# Designing a minibinder against a Lactococcus universal stress protein

The target is a universal stress protein from Lactococcus.

Target sequence: MSNYKKVLVPLDGSENSYKALREAAEIARFNNDELFILTVQDDGSLYGHALPILKQNYTKASEMILQKALDIVKDILNPQTFVVVGSPKRQIVEFATEQKADLIVIGATGSNYFERMTLGSTTAYVVNHAPCHVTVVR

Starting binder: MSEATKKMLEFALDLAEQFGGAEILDMEIKDEPPEYVRAKVKSKKTGKKRMITVTQSKSGALVAFIQQLPN

A model of the two together, with the target as the first chain:
């Protein structure tokens, strides 16, 4: 098995996304891989009158998500965090392509989870369109 | 079969279903530590073949590695 050099973990603040981050941290620690932690802010352009409020709320949410992520991976040397704006499923695949990620580690479900869901729509899209290997965590 | 292996099998089958009602081409189940389930699947919608390997981490998480296979 080739050694993964760049491991991408998309986060949306759900417990399952943090579970995926914990598993990715184990992979990166064992292989001394680079860990790329990504959160995607929804594009607020559709909400013109609420843009300043929505943009501020997303920024605060992204900060909280990334702060918790950094605590989880405190033993990783220099994990890299990123915030991008847009559709989560498309931005995850685009970011993986642009950064030449070798592995995406993603939770089986996200923040829109309901009990009968086996795979979230973002995760399903990423599995089918990713430019690299994908690991799904449940 | 152990509970861990049953959960791994269930996760692998759930993933195969989400790949467009995949046809199971092969299944390997190792019910002795370190346990795993490995399924070779083919999407009925796209014809894409994938290998799904499910293990369980020390924390109890189910971890599924998904590889695109040549057609």
């Amino acid at each position: 098995m080739s050694n993964y050099k760049k491991v991408l973990v998309p986060l949306d603040g759900s417990e399952n996304s943090y579970k995926a981050l914990r598993e990715a941290a184990e992979i990166a620690r064992f292989n001394n891989d680079e860990l790329f932690i990504l959160t995607v802010q929804d594009d607020g352009s559709l909400y013109g009158h609420a843009l300043p409020i929505l943009k501020q709320n997303y920024t605060k949410a992204s900060e909280m998500i990334l702060q918790k992520a950094l605590d989880i991976v405190k033993d990783i040397l220099n994990p890299q965090t990123f915030v991008v704006v847009g559709s989560p499923k498309r931005q995850i695949v685009e970011f993986a392509t642009e950064q030449k990620a070798d592995l995406i580690v993603i939770g089986a479900t996200g923040s829109n989870y309901f009990e009968r869901m086996t795979l979230g729509s973002t995760t399903a899209y990423v599995v089918n369109h990713a430019p690299c290997h994908v690991t799904v965590v449940r | 079969m152990s509970e861990a292996t049953k959960k791994m099998l269930e996760f692998a089958l759930d993933l195969a279903e989400q790949f467009g009602g995949a046809e199971i081409l092969d299944m390997e189940i190792k019910d002795e530590p370190p346990e795993y389930v490995r399924a070779k699947v083919k999407s009925k919608k796209t014809g894409k073949k994938r290998m799904i390997t499910v293990t369980q981490s020390k924390s109890g998480a189910l971890v599924a590695f998904i590889q695109q296979l040549p057609n």

Every structure here is a prediction, and every verdict on binding is computed from those structures rather than measured.

## The pairing strand and its neighbours

Were the binder to take on E35→R, I66→V and Q68→L, predicted binding would stay about the same. Binder position 66, on the fourth strand, pairs backbone to backbone with target V134. Valine keeps that hydrogen bond but loses isoleucine's packing against target V127, while binder F11 picks up target A108. Positions 35 and 68 make no lasting contact either way. The starting design remains the running best.

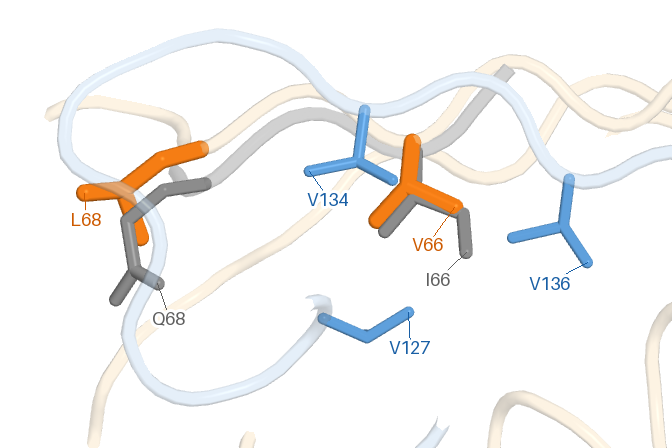
I66→V and Q68→L beside target V127, V134 and V136, with old side chains in gray, new ones in orange and target residues in blue. Only one of the repeated predictions is pictured each time, with dashes for its possible hydrogen bonds; the text counts only contacts that most of the models share.

For F19→Y, A64→S and Q67→D, the predicted outcome is a large loss of affinity. In the binder's first helix, F19 rests on target V127, whereas tyrosine only grazes target N128, perhaps because its hydroxyl suits that nonpolar spot poorly. On the fourth strand, S64 keeps the pairing with target V136 and even adds hydrogen bonds, and position 67 stays marginal. The extra bonds do not rescue the variant, and it is dropped.

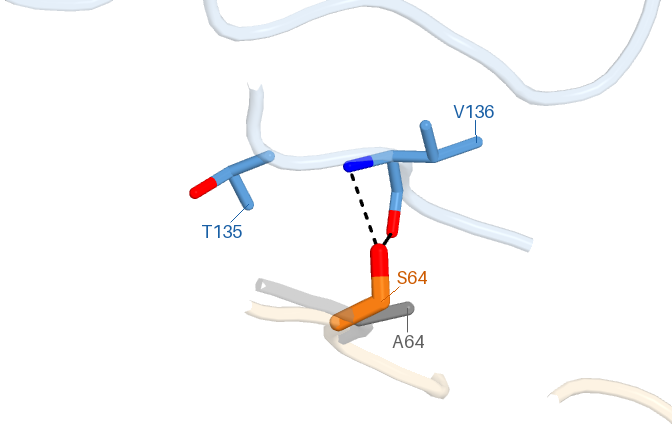
A64→S with target T135 and V136.

Here R50→Y and F65→Q are examined, and they diminish predicted binding. Binder R50, on the third strand, only brushes target V127 and N128, and tyrosine retains just the N128 contact. Binder position 65 skims target V134 and T135 before and after. Such faint contacts do not explain the loss.

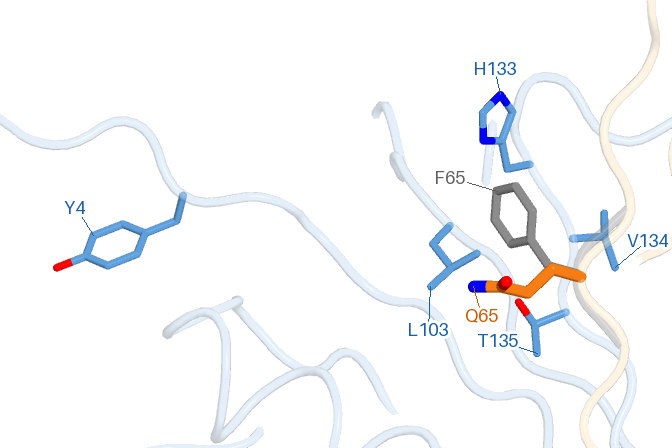
F65→Q near target Y4, L103, H133, V134 and T135.

With D14→E, A61→E and A64→H, the binder's modelled hold loosens sharply, and it can no longer be placed reliably. In the running best, binder D14 forms a salt bridge with target R138, binder A61 lies against target K19 and E23, and binder A64 pairs with target V136. An acid beside E23 or a ring at the strand junction could each be disruptive, but this step cannot separate them.

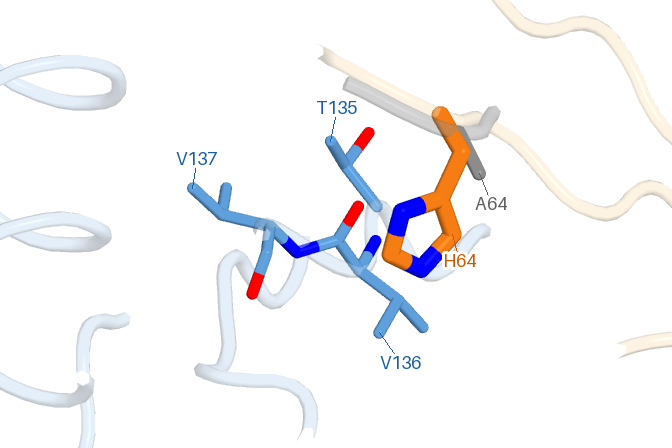
A64→H, laid onto the earlier design's pose, with target T135, V136 and V137.

R50→S, L62→Q and A64→L, applied together, yield a far looser binder in the prediction, again with no trustworthy placement. Binder L62 normally pairs with the backbone of target R138 and packs against that residue. Glutamine may serve less well there, and leucine may be too large for position 64, though both ideas rest on the old contacts alone.

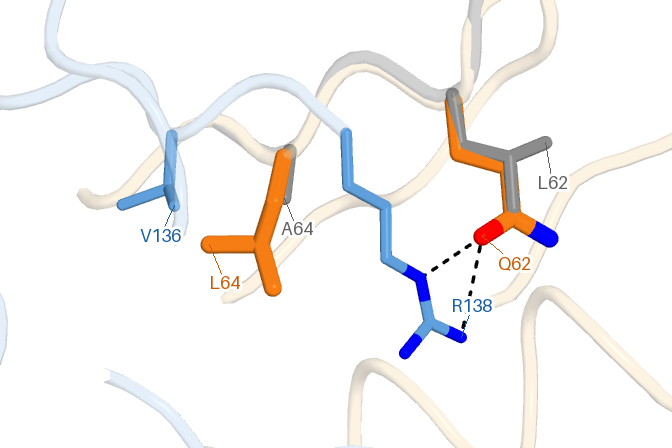
L62→Q and A64→L with target V136 and R138.

Were the binder to adopt V63→E and F65→I, a loss of binding would be expected. Binder V63 leans on target E23. Glutamate still packs there and reaches target T135 too, but it brings negative charges together, a likely cost. Binder A61 also loses target K19, while I65 is as peripheral as the phenylalanine was.

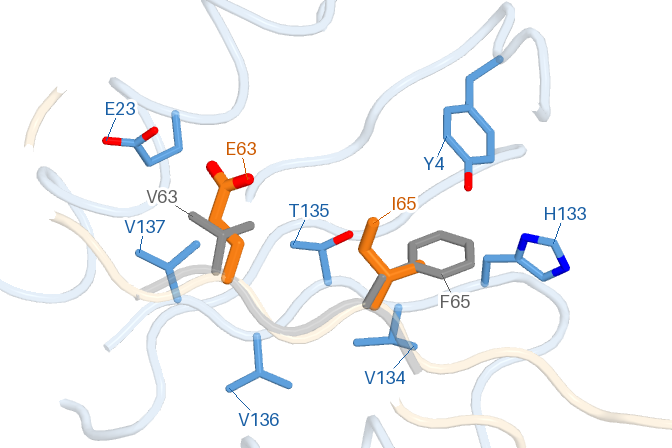
V63→E and F65→I with target E23 and the strand from H133 to V137.

For A64→G and F65→L, the prediction is a steep fall in affinity. No dependable bound arrangement emerges. Glycine makes a backbone more flexible, which could unsettle the pairing of binder position 64 with target V136, although losing the neighbouring ring may contribute. The starting design is still the running best.

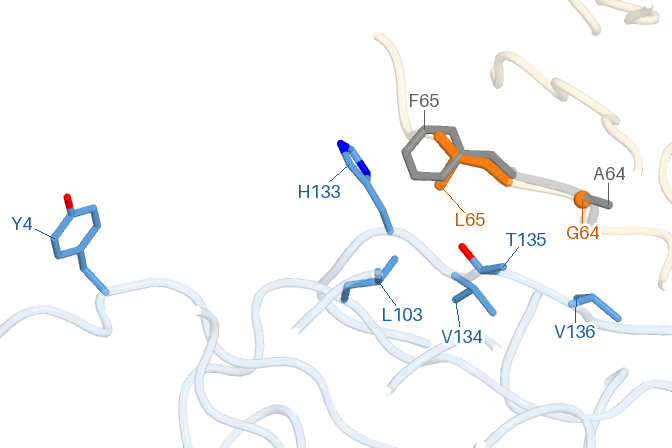
A64→G and F65→L with target Y4, L103 and H133 to V136.

## Around target E23 and R138

The next step examines A61→N and L62→T, and predicted binding is enhanced. At the start of the binder's fourth strand, N61 keeps alanine's contacts with target K19 and E23, reaches V137 and hydrogen-bonds to E23, while binder S59 gives up its own bond to that acid. T62 keeps the backbone pairing with target R138 but loses the packing, and binder F11 gains target A108. The asparagine looks the likelier source of the gain, though it is not tested alone. Both mutations enter the running best.

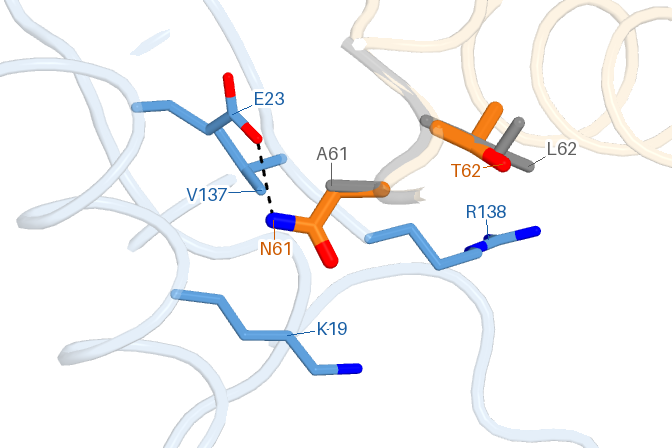
A61→N and L62→T with target K19, E23, V137 and R138.

With N61→E and V63→A, the predicted hold on the target loosens. Binder E61 still lies against target K19 and V137, but the hydrogen bond to target E23 disappears, as does the one from binder S57. A charged carboxylate cannot donate to another, which probably matters here. A63 still touches E23, and binder F65 shifts from target T135 to L103 and H133. Neither mutation is kept.

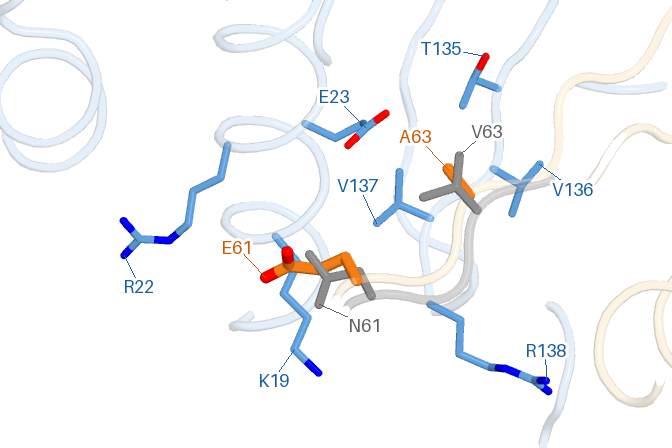
N61→E and V63→A among target K19, R22, E23, T135 and V137.

S57→Q, S59→A and A64→Y, applied to the running best, yield a much weaker predicted binder. The complex is too uncertain for new contacts to be read. The mutations remove the binder's S57 hydroxyl, which bonds to target E23, and put a large ring at position 64. As with histidine and leucine there, crowding is a reasonable suspicion.

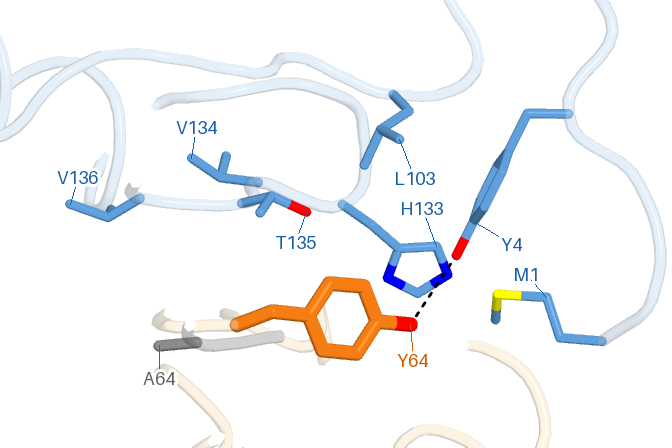
A64→Y with target M1, Y4, L103 and H133 to V136.

Were the binder to take on E10→M and N61→L, the result would be a large loss of predicted binding. Leucine covers target K19, E23 and V137 just as asparagine does, but cannot hydrogen-bond to the acid. Binder S59 regains its bond to E23, while binder V63 loses contact with it. In the first helix, M10 gives up glutamate's fleeting approach to target R138. Covering a charge with a nonpolar group may be the cost, along with a lost attraction to the arginine.

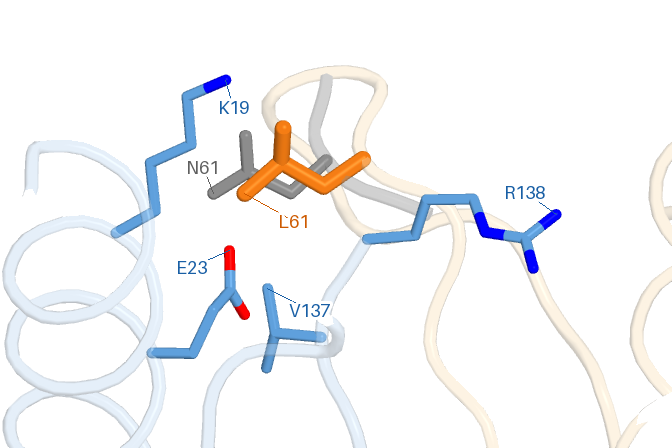
N61→L with target K19, E23, V137 and R138.

For F11→Y, S57→K and F65→Y, computed affinity drops a long way. Binder F11, in the first helix, nestles among target A108, V136 and R138. Tyrosine leaves A108 and V136 for T118, and the salt bridge from binder D14 to R138 breaks, suggesting that the hydroxyl fits badly. Binder K57 trades a hydrogen bond for a salt bridge with target E23, and Y65 stays on target T135, yet the combination still loses.

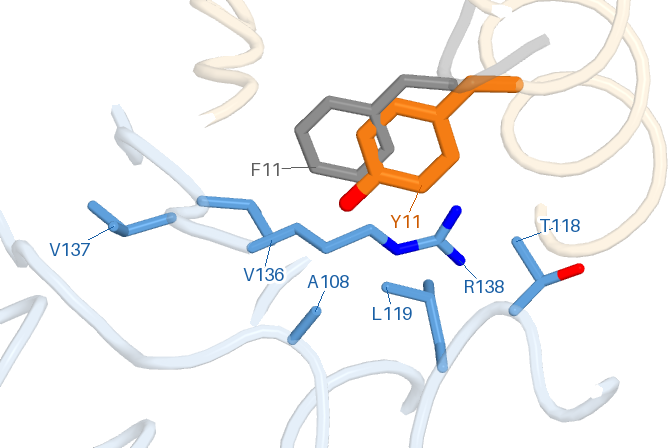
F11→Y among target A108, T118, L119, V136 and R138.

Here the mutations are D14→N and N61→T, and modelled binding is diminished. Without its charge, binder position 14 loses the salt bridge to target R138. It also leaves target T118 and bonds to the backbone of M117 instead. Binder T61 still hydrogen-bonds to target E23, now joined by binder S59, but no longer reaches target V137. Either change could be responsible, and the running best keeps D14 and N61.

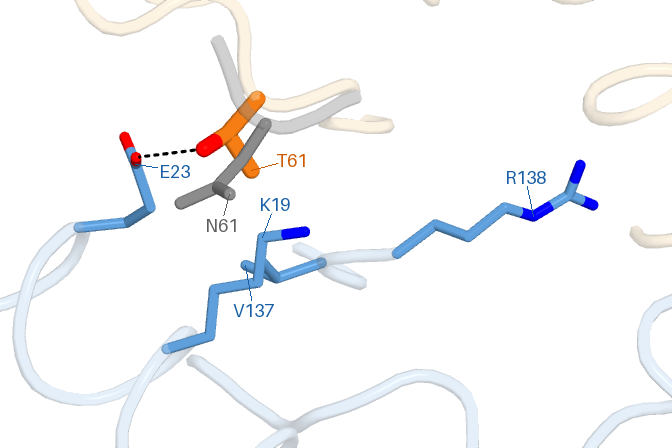
N61→T with target K19, E23, V137 and R138.

With T62→L and Q67→E, the binder's predicted hold tightens. Restoring leucine recovers the packing against target R138, whose long aliphatic stem suits a nonpolar neighbour. In the binder's helix, L15 gains target V136 and Q18 gains target A124. Binder E67 only grazes target H133, as glutamine did, so the contacts point toward the leucine without proving it. Both mutations are carried forward.

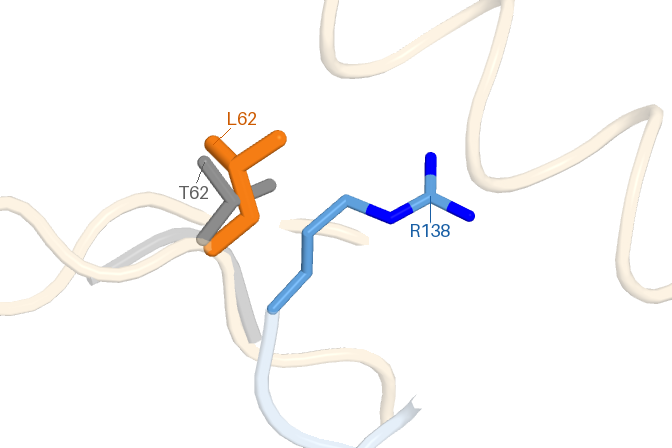
T62→L beside target R138.

## The flanks and ends of the strand

F19→L, K45→E and N61→A, applied to this new running best, yield a binder predicted to be looser. Binder L19 still meets target V127, and loop position 45 has no stable contact with the target. A61 loses the hydrogen bond to target E23 and the contact with V137, a plausible cause. The helix contacts just gained also vanish, and new hydrogen bonds from binder R50 to target N128 and binder S59 to target E23 do not make up the difference.

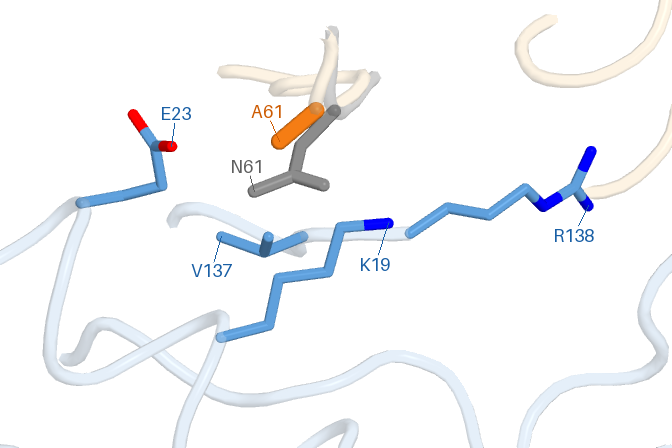
N61→A with target K19, E23, V137 and R138.

Were R50→L and L62→V introduced, binding would be expected to weaken. Like threonine, the short, branched valine keeps the backbone bond to target R138 without packing against it. Binder L50 also loses arginine's light touch on target V127 and N128. This fits a preference for leucine at binder position 62, with threonine's earlier success perhaps owed to the accompanying N61.

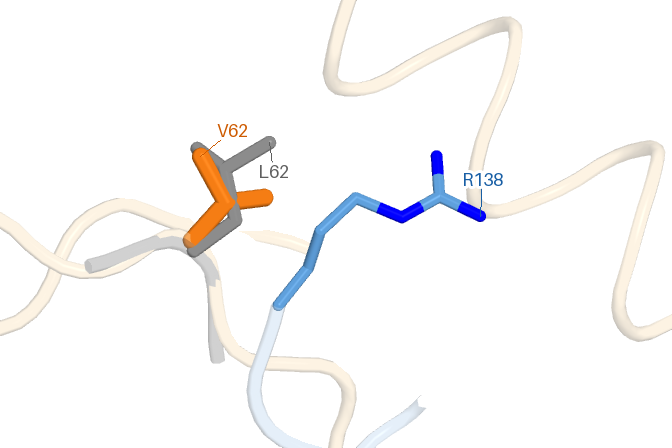
L62→V beside target R138.

For L13→N, S59→N and Q68→P, the predicted outcome is a gain of affinity. In the loop before the binder's fourth strand, S59 hardly reaches target E23, whereas the longer asparagine hydrogen-bonds to it alongside binder S57 and N61. At the strand's other end, the proline ring settles against target H133, where glutamine had no lasting contact. Helix position 13 makes no steady contact in either form. Either end could supply the gain, and all three mutations join the running best.

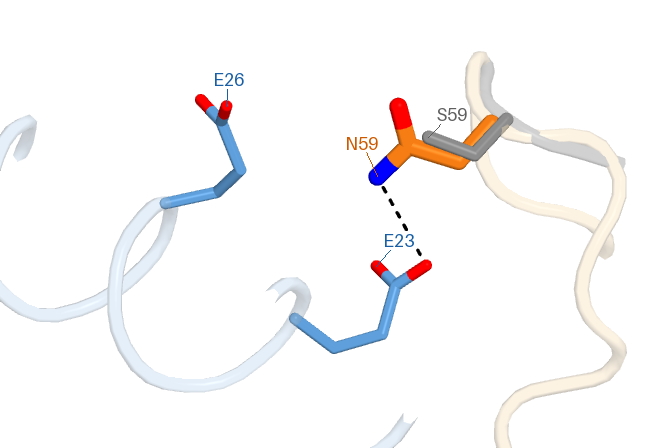
S59→N with target E23 and E26.

Here F11→A and V63→F are examined, and predicted binding is greatly diminished. Binder F63 spreads over target E23, I27, T135 and V137, but A11 abandons target A108, V136 and R138 for M117. Binder D14 and L15 also turn to M117, with D14 losing its salt bridge and L15 losing target V136. The F11 ring probably holds the helix in position, although the added bulk at 63 may share the blame. Neither mutation is kept.

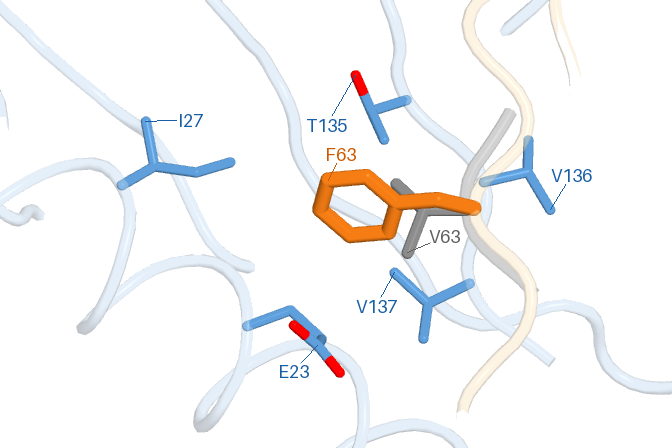
V63→F with target E23, I27, T135, V136 and V137.

## The interface as a whole

The best design overall carries L13→N, S59→N, A61→N, Q67→E and Q68→P, and is predicted to bind far better than the start, with a confidently modelled interface.

Final binder: MSEATKKMLEFANDLAEQFGGAEILDMEIKDEPPEYVRAKVKSKKTGKKRMITVTQSKNGNLVAFIEPLPN

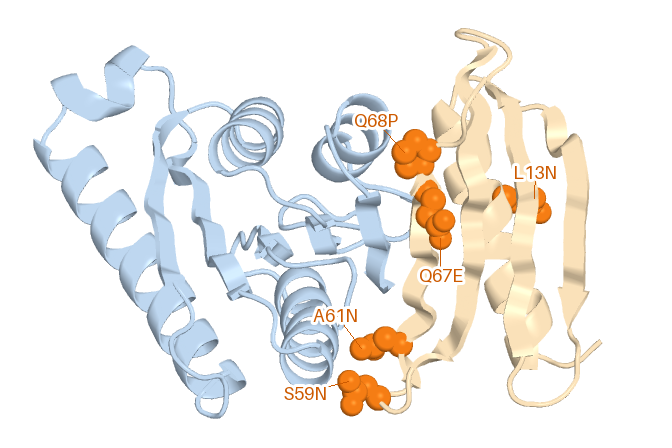
The whole final complex, with the target in pale blue, the binder in pale orange and side chains that differ from the start as orange spheres.

The predictions favor a binder that extends the target's sheet, with binder positions 62, 64 and 66 pairing with the backbones of target R138, V136 and V134. Leucine appears best at 62, where it also packs against the arginine. Alanine is the safe choice at 64: every variant with glycine, serine, leucine, histidine or tyrosine there fares far worse, though each carries other mutations. Position 66 accepts isoleucine or valine. Alongside these, binder F65 rests on target T135, and binder E67 and P68 on target H133.

Around target E23, the favored side chains are neutral hydrogen-bond donors, namely binder S57, N59 and N61, with a modest nonpolar V63 beside them. Asparagine at 61 is the only residue tried that both bonds to the acid and reaches target V137.

On the first helix, the predictions favor nonpolar F11, L15 and F19 against the target patch of A108, L119, V127 and V136, with binder Q18 on target L119 and A124, and an aspartate at binder position 14 to pair with target R138. With the caution that mutations always come in groups here, they argue against acids at binder positions 61 and 63, tyrosine at 11 or 19, a small residue at 11, and removing the charge at 14. Added contacts in one place are not enough when the helix or the paired strand loses its seat.